# Fitting a nanobody to 6-carboxy-5,6,7,8-tetrahydropterin synthase

A valine on a strand of bacterial 6-carboxy-5,6,7,8-tetrahydropterin synthase offers a binder both a backbone to pair with and a hydrophobic side chain to lean on. This enzyme is our target, and the binder is a 122-residue nanobody. Every complex described here is modelled, and every outcome is a prediction rather than a measurement.

Target sequence: MYISTKRFTGYPCTHRQWRDEGHCRFVHGYSREFSFWFKAKTLDEKGWVMDFGGFKEFKTFLDDTFDHTFLANADDPELPLFEEMHKKGIVKLRVLESVGMEGTSKFLHQKMNEYLDKKTGGRVYCFRVETRENEKNSGLYEEDKSGFSAV

Starting nanobody: EVQLVESGGGVVQPGGSLRLSCAASGFTISDYFMYWYRQAAGIERELIASISRSGSTAYVDSVKGRFTISRDNSENTMYLQMNSLRAEDTGLYYCARPEDPLVVIRDRGGYWGQGTLVTVSS

Folding the sequences together gives this model.
Amino acid sequence: MYISTKRFTGYPCTHRQWRDEGHCRFVHGYSREFSFWFKAKTLDEKGWVMDFGGFKEFKTFLDDTFDHTFLANADDPELPLFEEMHKKGIVKLRVLESVGMEGTSKFLHQKMNEYLDKKTGGRVYCFRVETRENEKNSGLYEEDKSGFSAV
Amino acid sequence: EVQLVESGGGVVQPGGSLRLSCAASGFTISDYFMYWYRQAAGIERELIASISRSGSTAYVDSVKGRFTISRDNSENTMYLQMNSLRAEDTGLYYCARPEDPLVVIRDRGGYWGQGTLVTVSS
């Protein structure tokens, strides 16, 4: 089993944990970083797990979602206010089921594996994602693929 | 093909009630964030109610306590129950689904119905 990693950096975005009774209920931001762990049973013809130059489309998706955006929970009661802020050009709104680090990692695990299935026909699998909010804290999502197949 | 069809609009007196329906086809309604928007003449569409994949709801302040968004997964249909209707509720009502099931990007496409007209007049 071969393993390789890719990190994407420089994603300034804001969010809030609206159910938090403390400071996280306020809108706040980090320059988020995303790390992906890939595995494959076989290398490609160049001896790689994945050609990292082949992530242009995925980087565009990351830019669209996390570059200078405001991330709001789907269940945030203030969504109509945030919609008005978006219309007025105050925020660049993105709505997700979860906006914290762990939930973002699960979201990106799904999006990356959709991308890898398309690009590699199932030869490469992303088994771990980390979303880092600063040098001290991150959230991870891991899911191994049972019976990981060589394609 | 993804389709959304609104129905249940009509003319009603102030204080009256209407129930709007949004019949979905080509996808499972519970897999997506779903929205009701309202458009009065000469104004941009405004978000008035939403329901998340888990069933959590949100409302604009002007309709809170008067409107209720819901869905029936067995009928693949979303509803908007509108009570205590006011003249300012007059407009074209749209249901909408985002393009992506996992993230809503406000300026990116999506699917909209044709709208159903609600007129509140005495």

Numbering runs sequentially along each chain and follows no antibody scheme.

That valine is target Val95, which pairs backbone to backbone with Val104 in the nanobody's third binding loop, CDR3. The same loop forms salt bridges from Asp100, Arg106 and Arg108 to target Lys111, Glu83 and Asp64, respectively. CDR1 and CDR2 meet the target around Ala74 and Asp75, while the framework rests against its Pro80, Glu83 and Lys87. Each mutant is built from, and compared with, the best design so far, called the incumbent.

## 1. S52H

For S52H, the model expects binding to fall. In CDR2, Ser52 only grazes target Ala74 and Glu97. Histidine lies against target Ala74 and Asp75 and hydrogen-bonds to Glu97, while binder Ser56 loses its contact with Asp75. That trade may be unfavorable here, though the contacts alone do not settle why. The starting design stays.

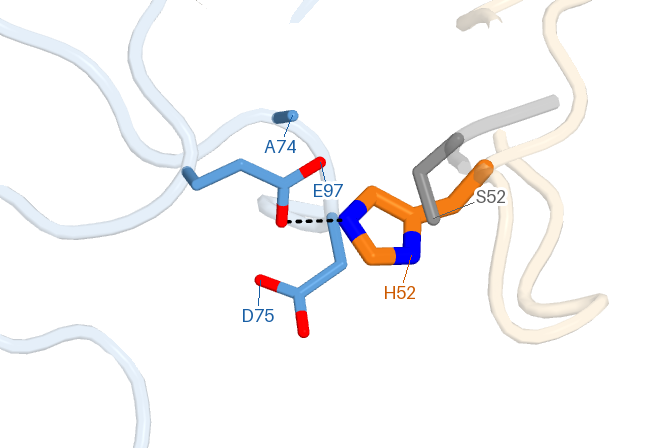
S52H beside target Ala74, Asp75 and Glu97, with the old side chain in gray, the new one in orange and target residues in blue. The close-ups each come from a single predicted structure, whose polar contacts are dashed; the text goes by what most predictions agree on, which may be fewer bonds.

## 2. D100Q

Predicted binding strength for the D100Q mutant is far lower than for the incumbent. Asp100 in CDR3 forms a salt bridge with target Lys111. Glutamine remains polar but has no charge, and the model cannot place the mutant reliably. The charge pair probably matters, and aspartate is kept.

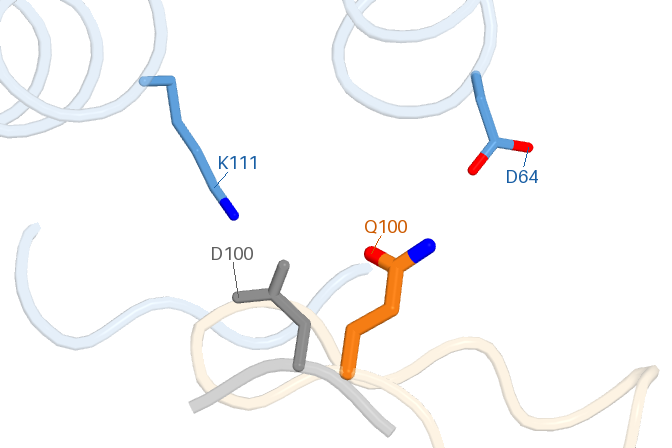
D100Q with target Asp64 and Lys111.

## 3. R106M

Compared with the incumbent, the binder carrying R106M shows a large loss of computed affinity. Arg106 in CDR3 lies against target Glu83 and His86, forming a salt bridge with the glutamate. With methionine, no dependable binding arrangement emerges. This flexible, neutral chain presumably offers too little to replace arginine's interactions, and it is dropped.

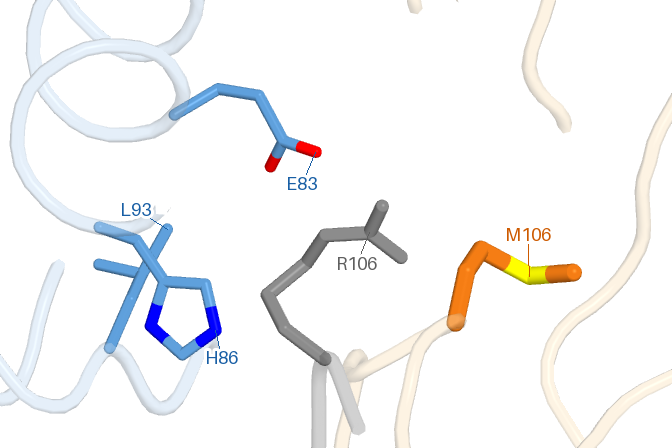
R106M laid onto the incumbent's pose, near target Glu83, His86 and Leu93.

## 4. R53S

With R53S, this binder is predicted to hold the target more loosely. Both arginine and serine at this CDR2 position only brush target Glu97, and binder Asp107 gains packing against target His86. These contacts do not explain the decline, although arginine may attract the glutamate from a distance. Arg53 stays.

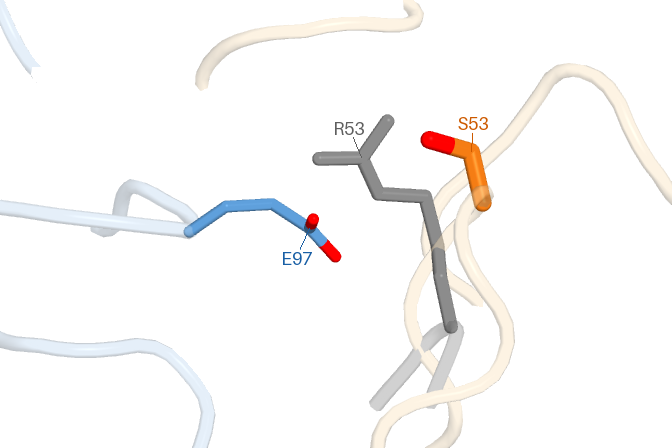
R53S beside target Glu97.

## 5. S52H/D100T/V103W

Incorporating S52H/D100T/V103W is expected to reduce affinity sharply. In the incumbent, binder Ser52 skims target Ala74 and Glu97, Asp100 pairs with target Lys111, and Val103 sits against target Leu96 and Phe107. The mutant's placement is too uncertain to read. Threonine removes a charge and tryptophan may crowd a hydrophobic patch, but no single mutation can be blamed. The set is discarded.

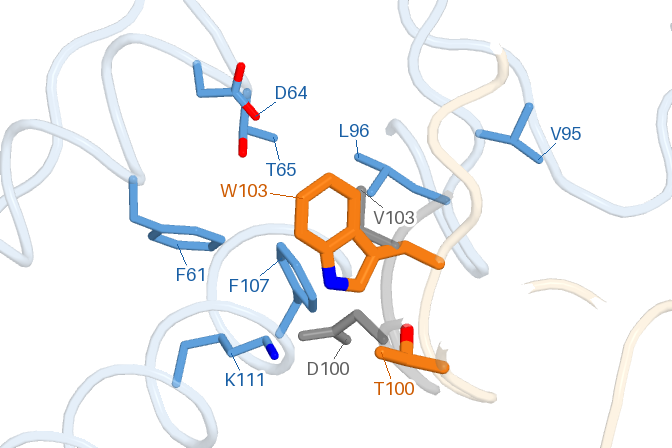
V103W and D100T among target residues including Leu96, Phe107 and Lys111.

## 6. S52E

For S52E, the model expects binding to weaken. The binder's small, lightly engaged serine becomes a longer, acidic residue, and the complex has no convincing geometry. Repulsion from nearby target Asp75 and Glu97 is a plausible cause. The starting design remains the incumbent.

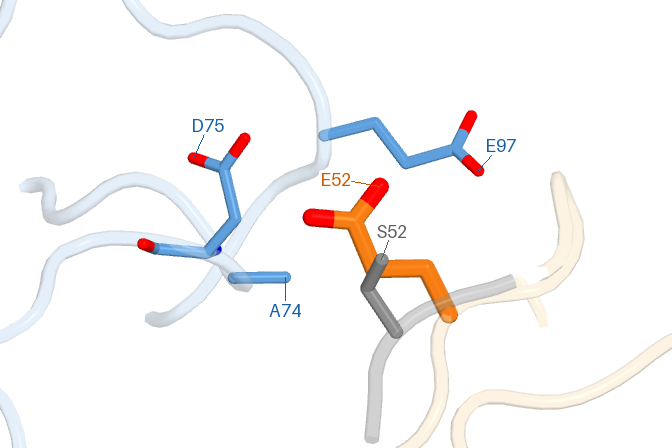
S52E near target Ala74, Asp75 and Glu97.

## 7. F33L/S52H/A58S

Modelled binding strength for F33L/S52H/A58S is far higher than for the incumbent. In CDR1, Phe33 spans target Ala74, Val95, Leu96 and Glu97, whereas leucine keeps only Ala74. Binder His52 reaches beyond serine to meet target Ala74, Asp75 and Glu97, hydrogen-bonding to the last, and binder Ser56 again leaves Asp75. Also in CDR2, Ala58 merely skirts target Asp76, Pro77 and Pro80, while serine settles against the prolines.

S52H alone was unfavorable, so the gain seems to need at least one companion mutation. Perhaps the smaller leucine lets CDR2 seat better, but the effects are not separated. All three mutations are carried forward.

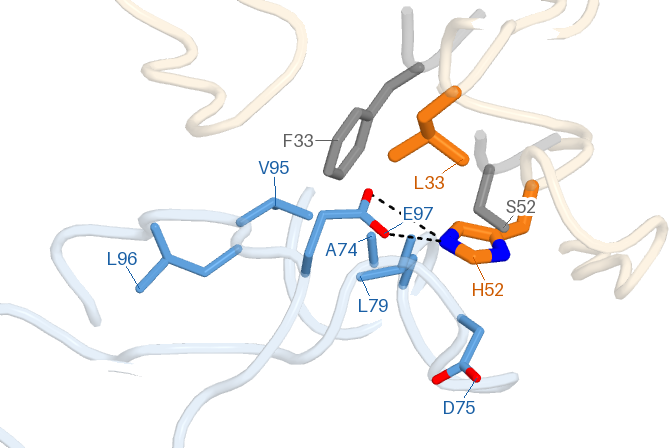
F33L and S52H with target residues including Ala74, Asp75, Val95 and Glu97.

## 8. T57S

Relative to the incumbent, the binder carrying T57S shows essentially no change in predicted affinity. Thr57 in CDR2 has only a glancing contact with target Pro77, and serine makes no lasting contact. Binder Ser58 also slips off target Pro80, apparently at little cost. The threonine methyl group seems unimportant, and the incumbent is retained.

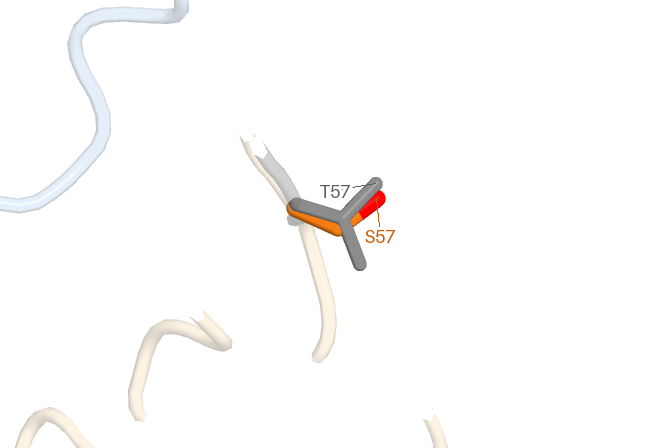
T57S, with no target residue near enough to draw.

## 9. V103L

With V103L, the nanobody is predicted to bind more tightly. Val103 in CDR3 contacts target Leu96 and Phe107, and leucine keeps these while extending to Thr65 and Arg94. The extra carbon probably fills this partly hydrophobic site better. The gain comes even though binder Leu102 loses contact with target Lys111 and binder Arg108 approaches the like-charged target Arg94. Leu103 joins the incumbent.

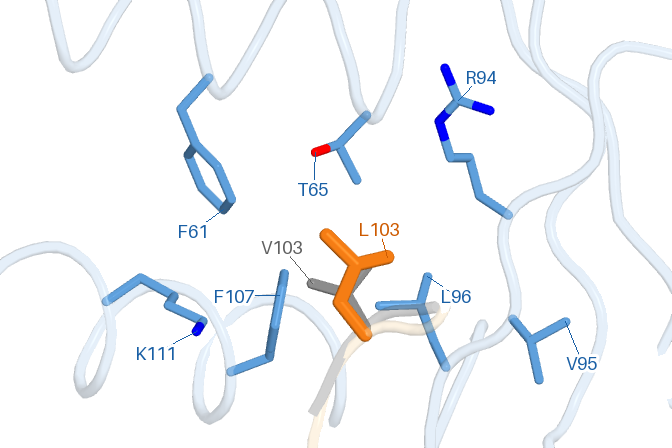
V103L among target residues including Thr65, Arg94, Leu96 and Phe107.

## 10. R106Y

Incorporating R106Y is expected to leave affinity about the same. Tyrosine still rests against target Glu83, but gives up arginine's salt bridge there and its contact with target His86. It also removes a positive charge from beside target Lys87. Ring packing and reduced repulsion may offset the losses, a balance that methionine apparently could not strike. The incumbent is unchanged.

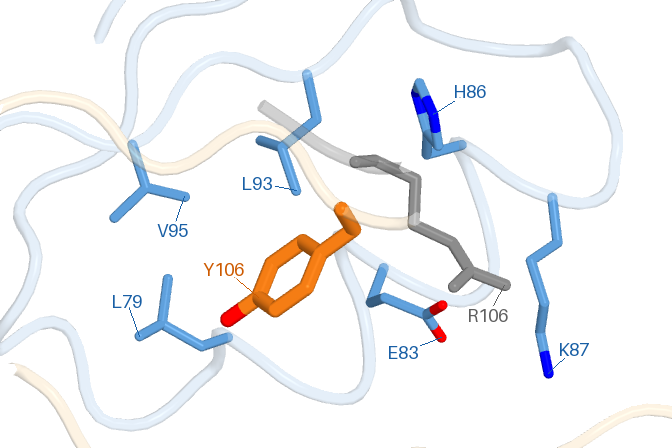
R106Y with target residues including Glu83, His86 and Lys87.

## 11. H52F

For H52F, the model expects binding to fall steeply. Binder His52 nestles against target Ala74, Asp75 and Glu97, with a hydrogen bond to Glu97, while the phenylalanine mutant cannot be positioned with confidence. A bulky ring with no polar atoms probably suits these acidic surroundings poorly. Histidine stays.

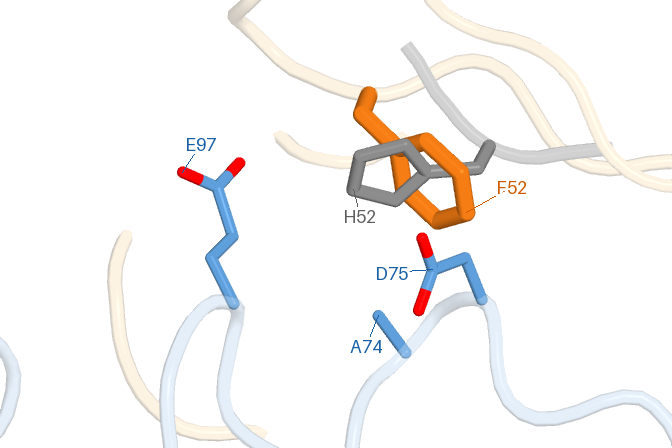
H52F beside target Ala74, Asp75 and Glu97.

## 12. D100W

Computed binding strength for the D100W mutant is far below the incumbent's. The salt bridge to target Lys111 gives way to a faint touch. Binder Glu44, Leu102 and Leu103 also lose contact with target Lys87, Gln110 and Thr65, respectively. Together with D100Q, this suggests that neither bulk nor polarity replaces the negative charge. Asp100 is retained.

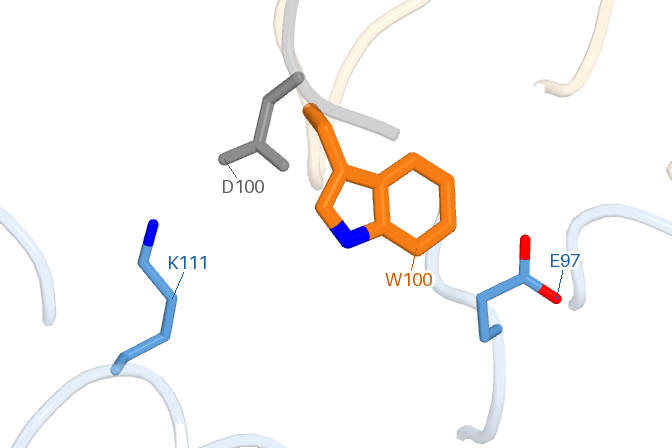
D100W near target Glu97 and Lys111.

## 13. R106F

Compared with the incumbent, the binder carrying R106F shows a gain in predicted affinity. Phenylalanine gives up the salt bridge to target Glu83 and the contact with His86, and takes a like charge away from Lys87. It still lies against target Glu83 and now reaches Leu93 and Val95.

Tyrosine removed the same charge without a gain, so the new hydrophobic contacts are the likelier explanation. Its hydroxyl may keep the ring from settling in the same way. Phe106 is carried forward.

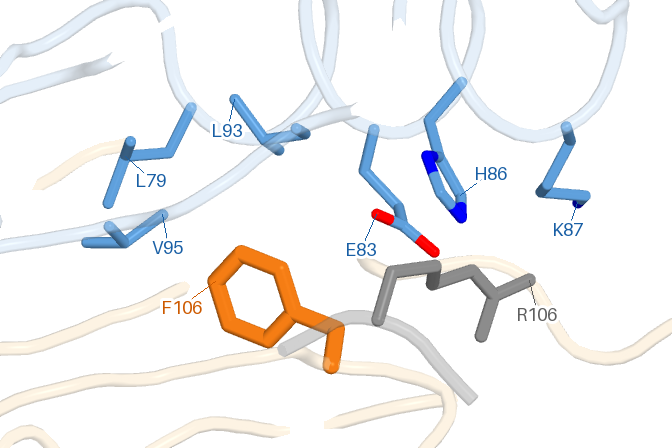
R106F among target residues including Glu83, Leu93 and Val95.

## 14. S50F

With S50F, the modelled binder grips the target more loosely. Ser50 in CDR2 scarcely reaches target Leu79, whereas phenylalanine presses against Leu79 and Pro80. Binder Ser58 also gains a hydrogen bond to the backbone of target Pro77. The added contacts do not account for the decline, a reminder that more contact need not mean a better fit. Ser50 stays.

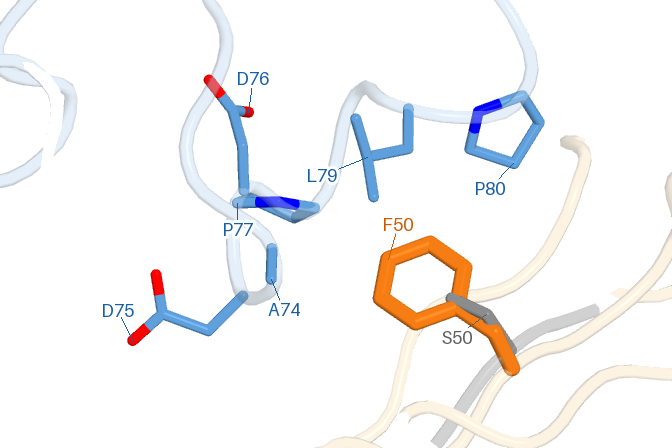
S50F with target residues including Pro77, Leu79 and Pro80.

## 15. Y59L

Incorporating Y59L is not expected to alter affinity appreciably. Tyrosine and leucine at this CDR2 position both make only marginal contact with target Pro77 and Pro80, so the side chain probably contributes little to the interface. The incumbent keeps Tyr59.

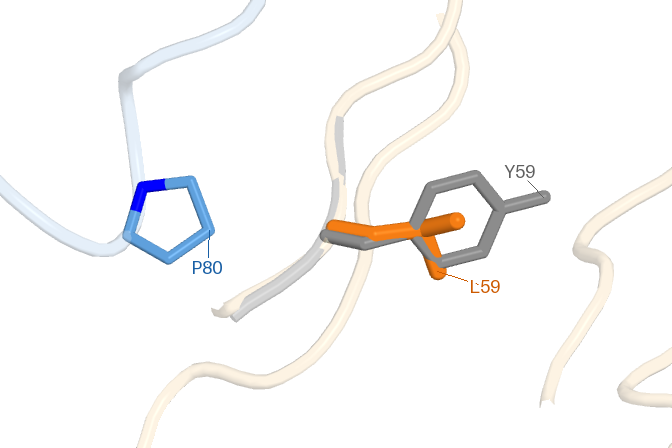
Y59L beside target Pro80.

## 16. L33W/F106K/R108D

For L33W/F106K/R108D, the model expects binding to drop a long way. In the incumbent, Leu33 lightly touches target Ala74, Leu79 and Val95, Phe106 covers target Glu83, Leu93 and Val95, and Arg108 pairs with target Asp64 while lying near Arg94.

The mutant yields no trustworthy complex. Tryptophan may be too large, lysine forfeits the aromatic packing, and aspartate may repel target Asp64. Their shares of the loss cannot be separated, and none is kept.

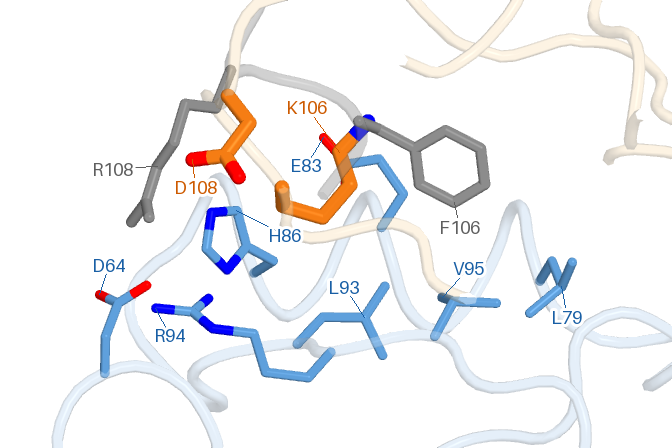
F106K and R108D laid onto the incumbent's pose, with target residues including Asp64, Glu83, Leu93 and Arg94.

## 17. H52S

Predicted binding strength for the H52S mutant is about level with the incumbent's. Restoring serine removes the hydrogen bond to target Glu97, but serine now sits against Ala74 and Asp75 and hydrogen-bonds to Asp75. Binder Ser56 regains target Asp75, and binder Phe106 picks up target Leu79. Histidine thus seems dispensable in this background, although it remains in the incumbent.

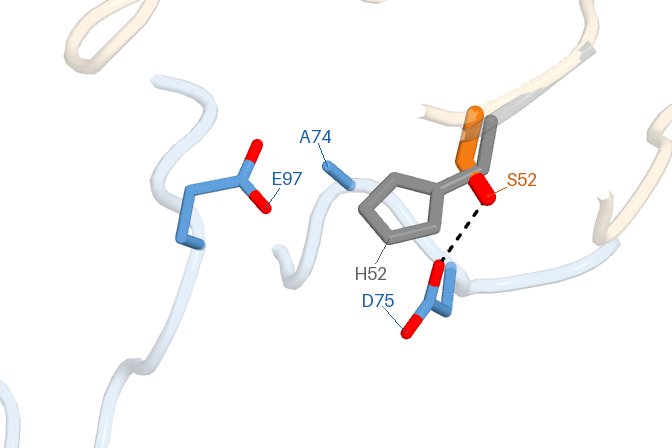
H52S beside target Ala74, Asp75 and Glu97.

## What this target wants from a binder

The best design overall carries F33L/S52H/A58S/V103L/R106F. It is predicted to bind far better than the starting nanobody, and its interface is modelled with confidence.

Final sequence: EVQLVESGGGVVQPGGSLRLSCAASGFTISDYLMYWYRQAAGIERELIASIHRSGSTSYVDSVKGRFTISRDNSENTMYLQMNSLRAEDTGLYYCARPEDPLLVIFDRGGYWGQGTLVTVSS

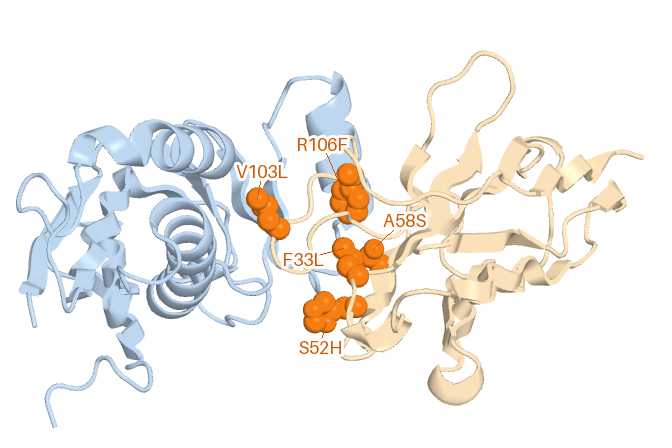
The whole final complex, with the target in pale blue, the binder in pale orange and side chains that differ from the start as orange spheres.

The predictions favor a CDR3 that pairs its Val104 backbone with target Val95 and matches the surrounding chemistry. That means aspartate at binder position 100 facing target Lys111, leucine at 103 against target Leu96 and Phe107, and phenylalanine at 106 reaching target Leu93 and Val95. Binder Arg108 keeps its salt bridge to target Asp64, though it is never tested alone.

In CDR2, the predictions favor keeping Arg53, which forms a salt bridge with target Glu97 in the final model. Binder position 52 suits a neutral hydrogen-bonding residue, with serine working in both backgrounds tried and histidine depending on its context. Binder Leu33 and Ser58 are best kept together because their individual roles are unresolved, while positions 57 and 59 tolerate the substitutions tried.

On the binder, the predictions argue against removing the charge at 100, putting methionine at 106, placing glutamate or phenylalanine at 52, and enlarging Ser50 to phenylalanine.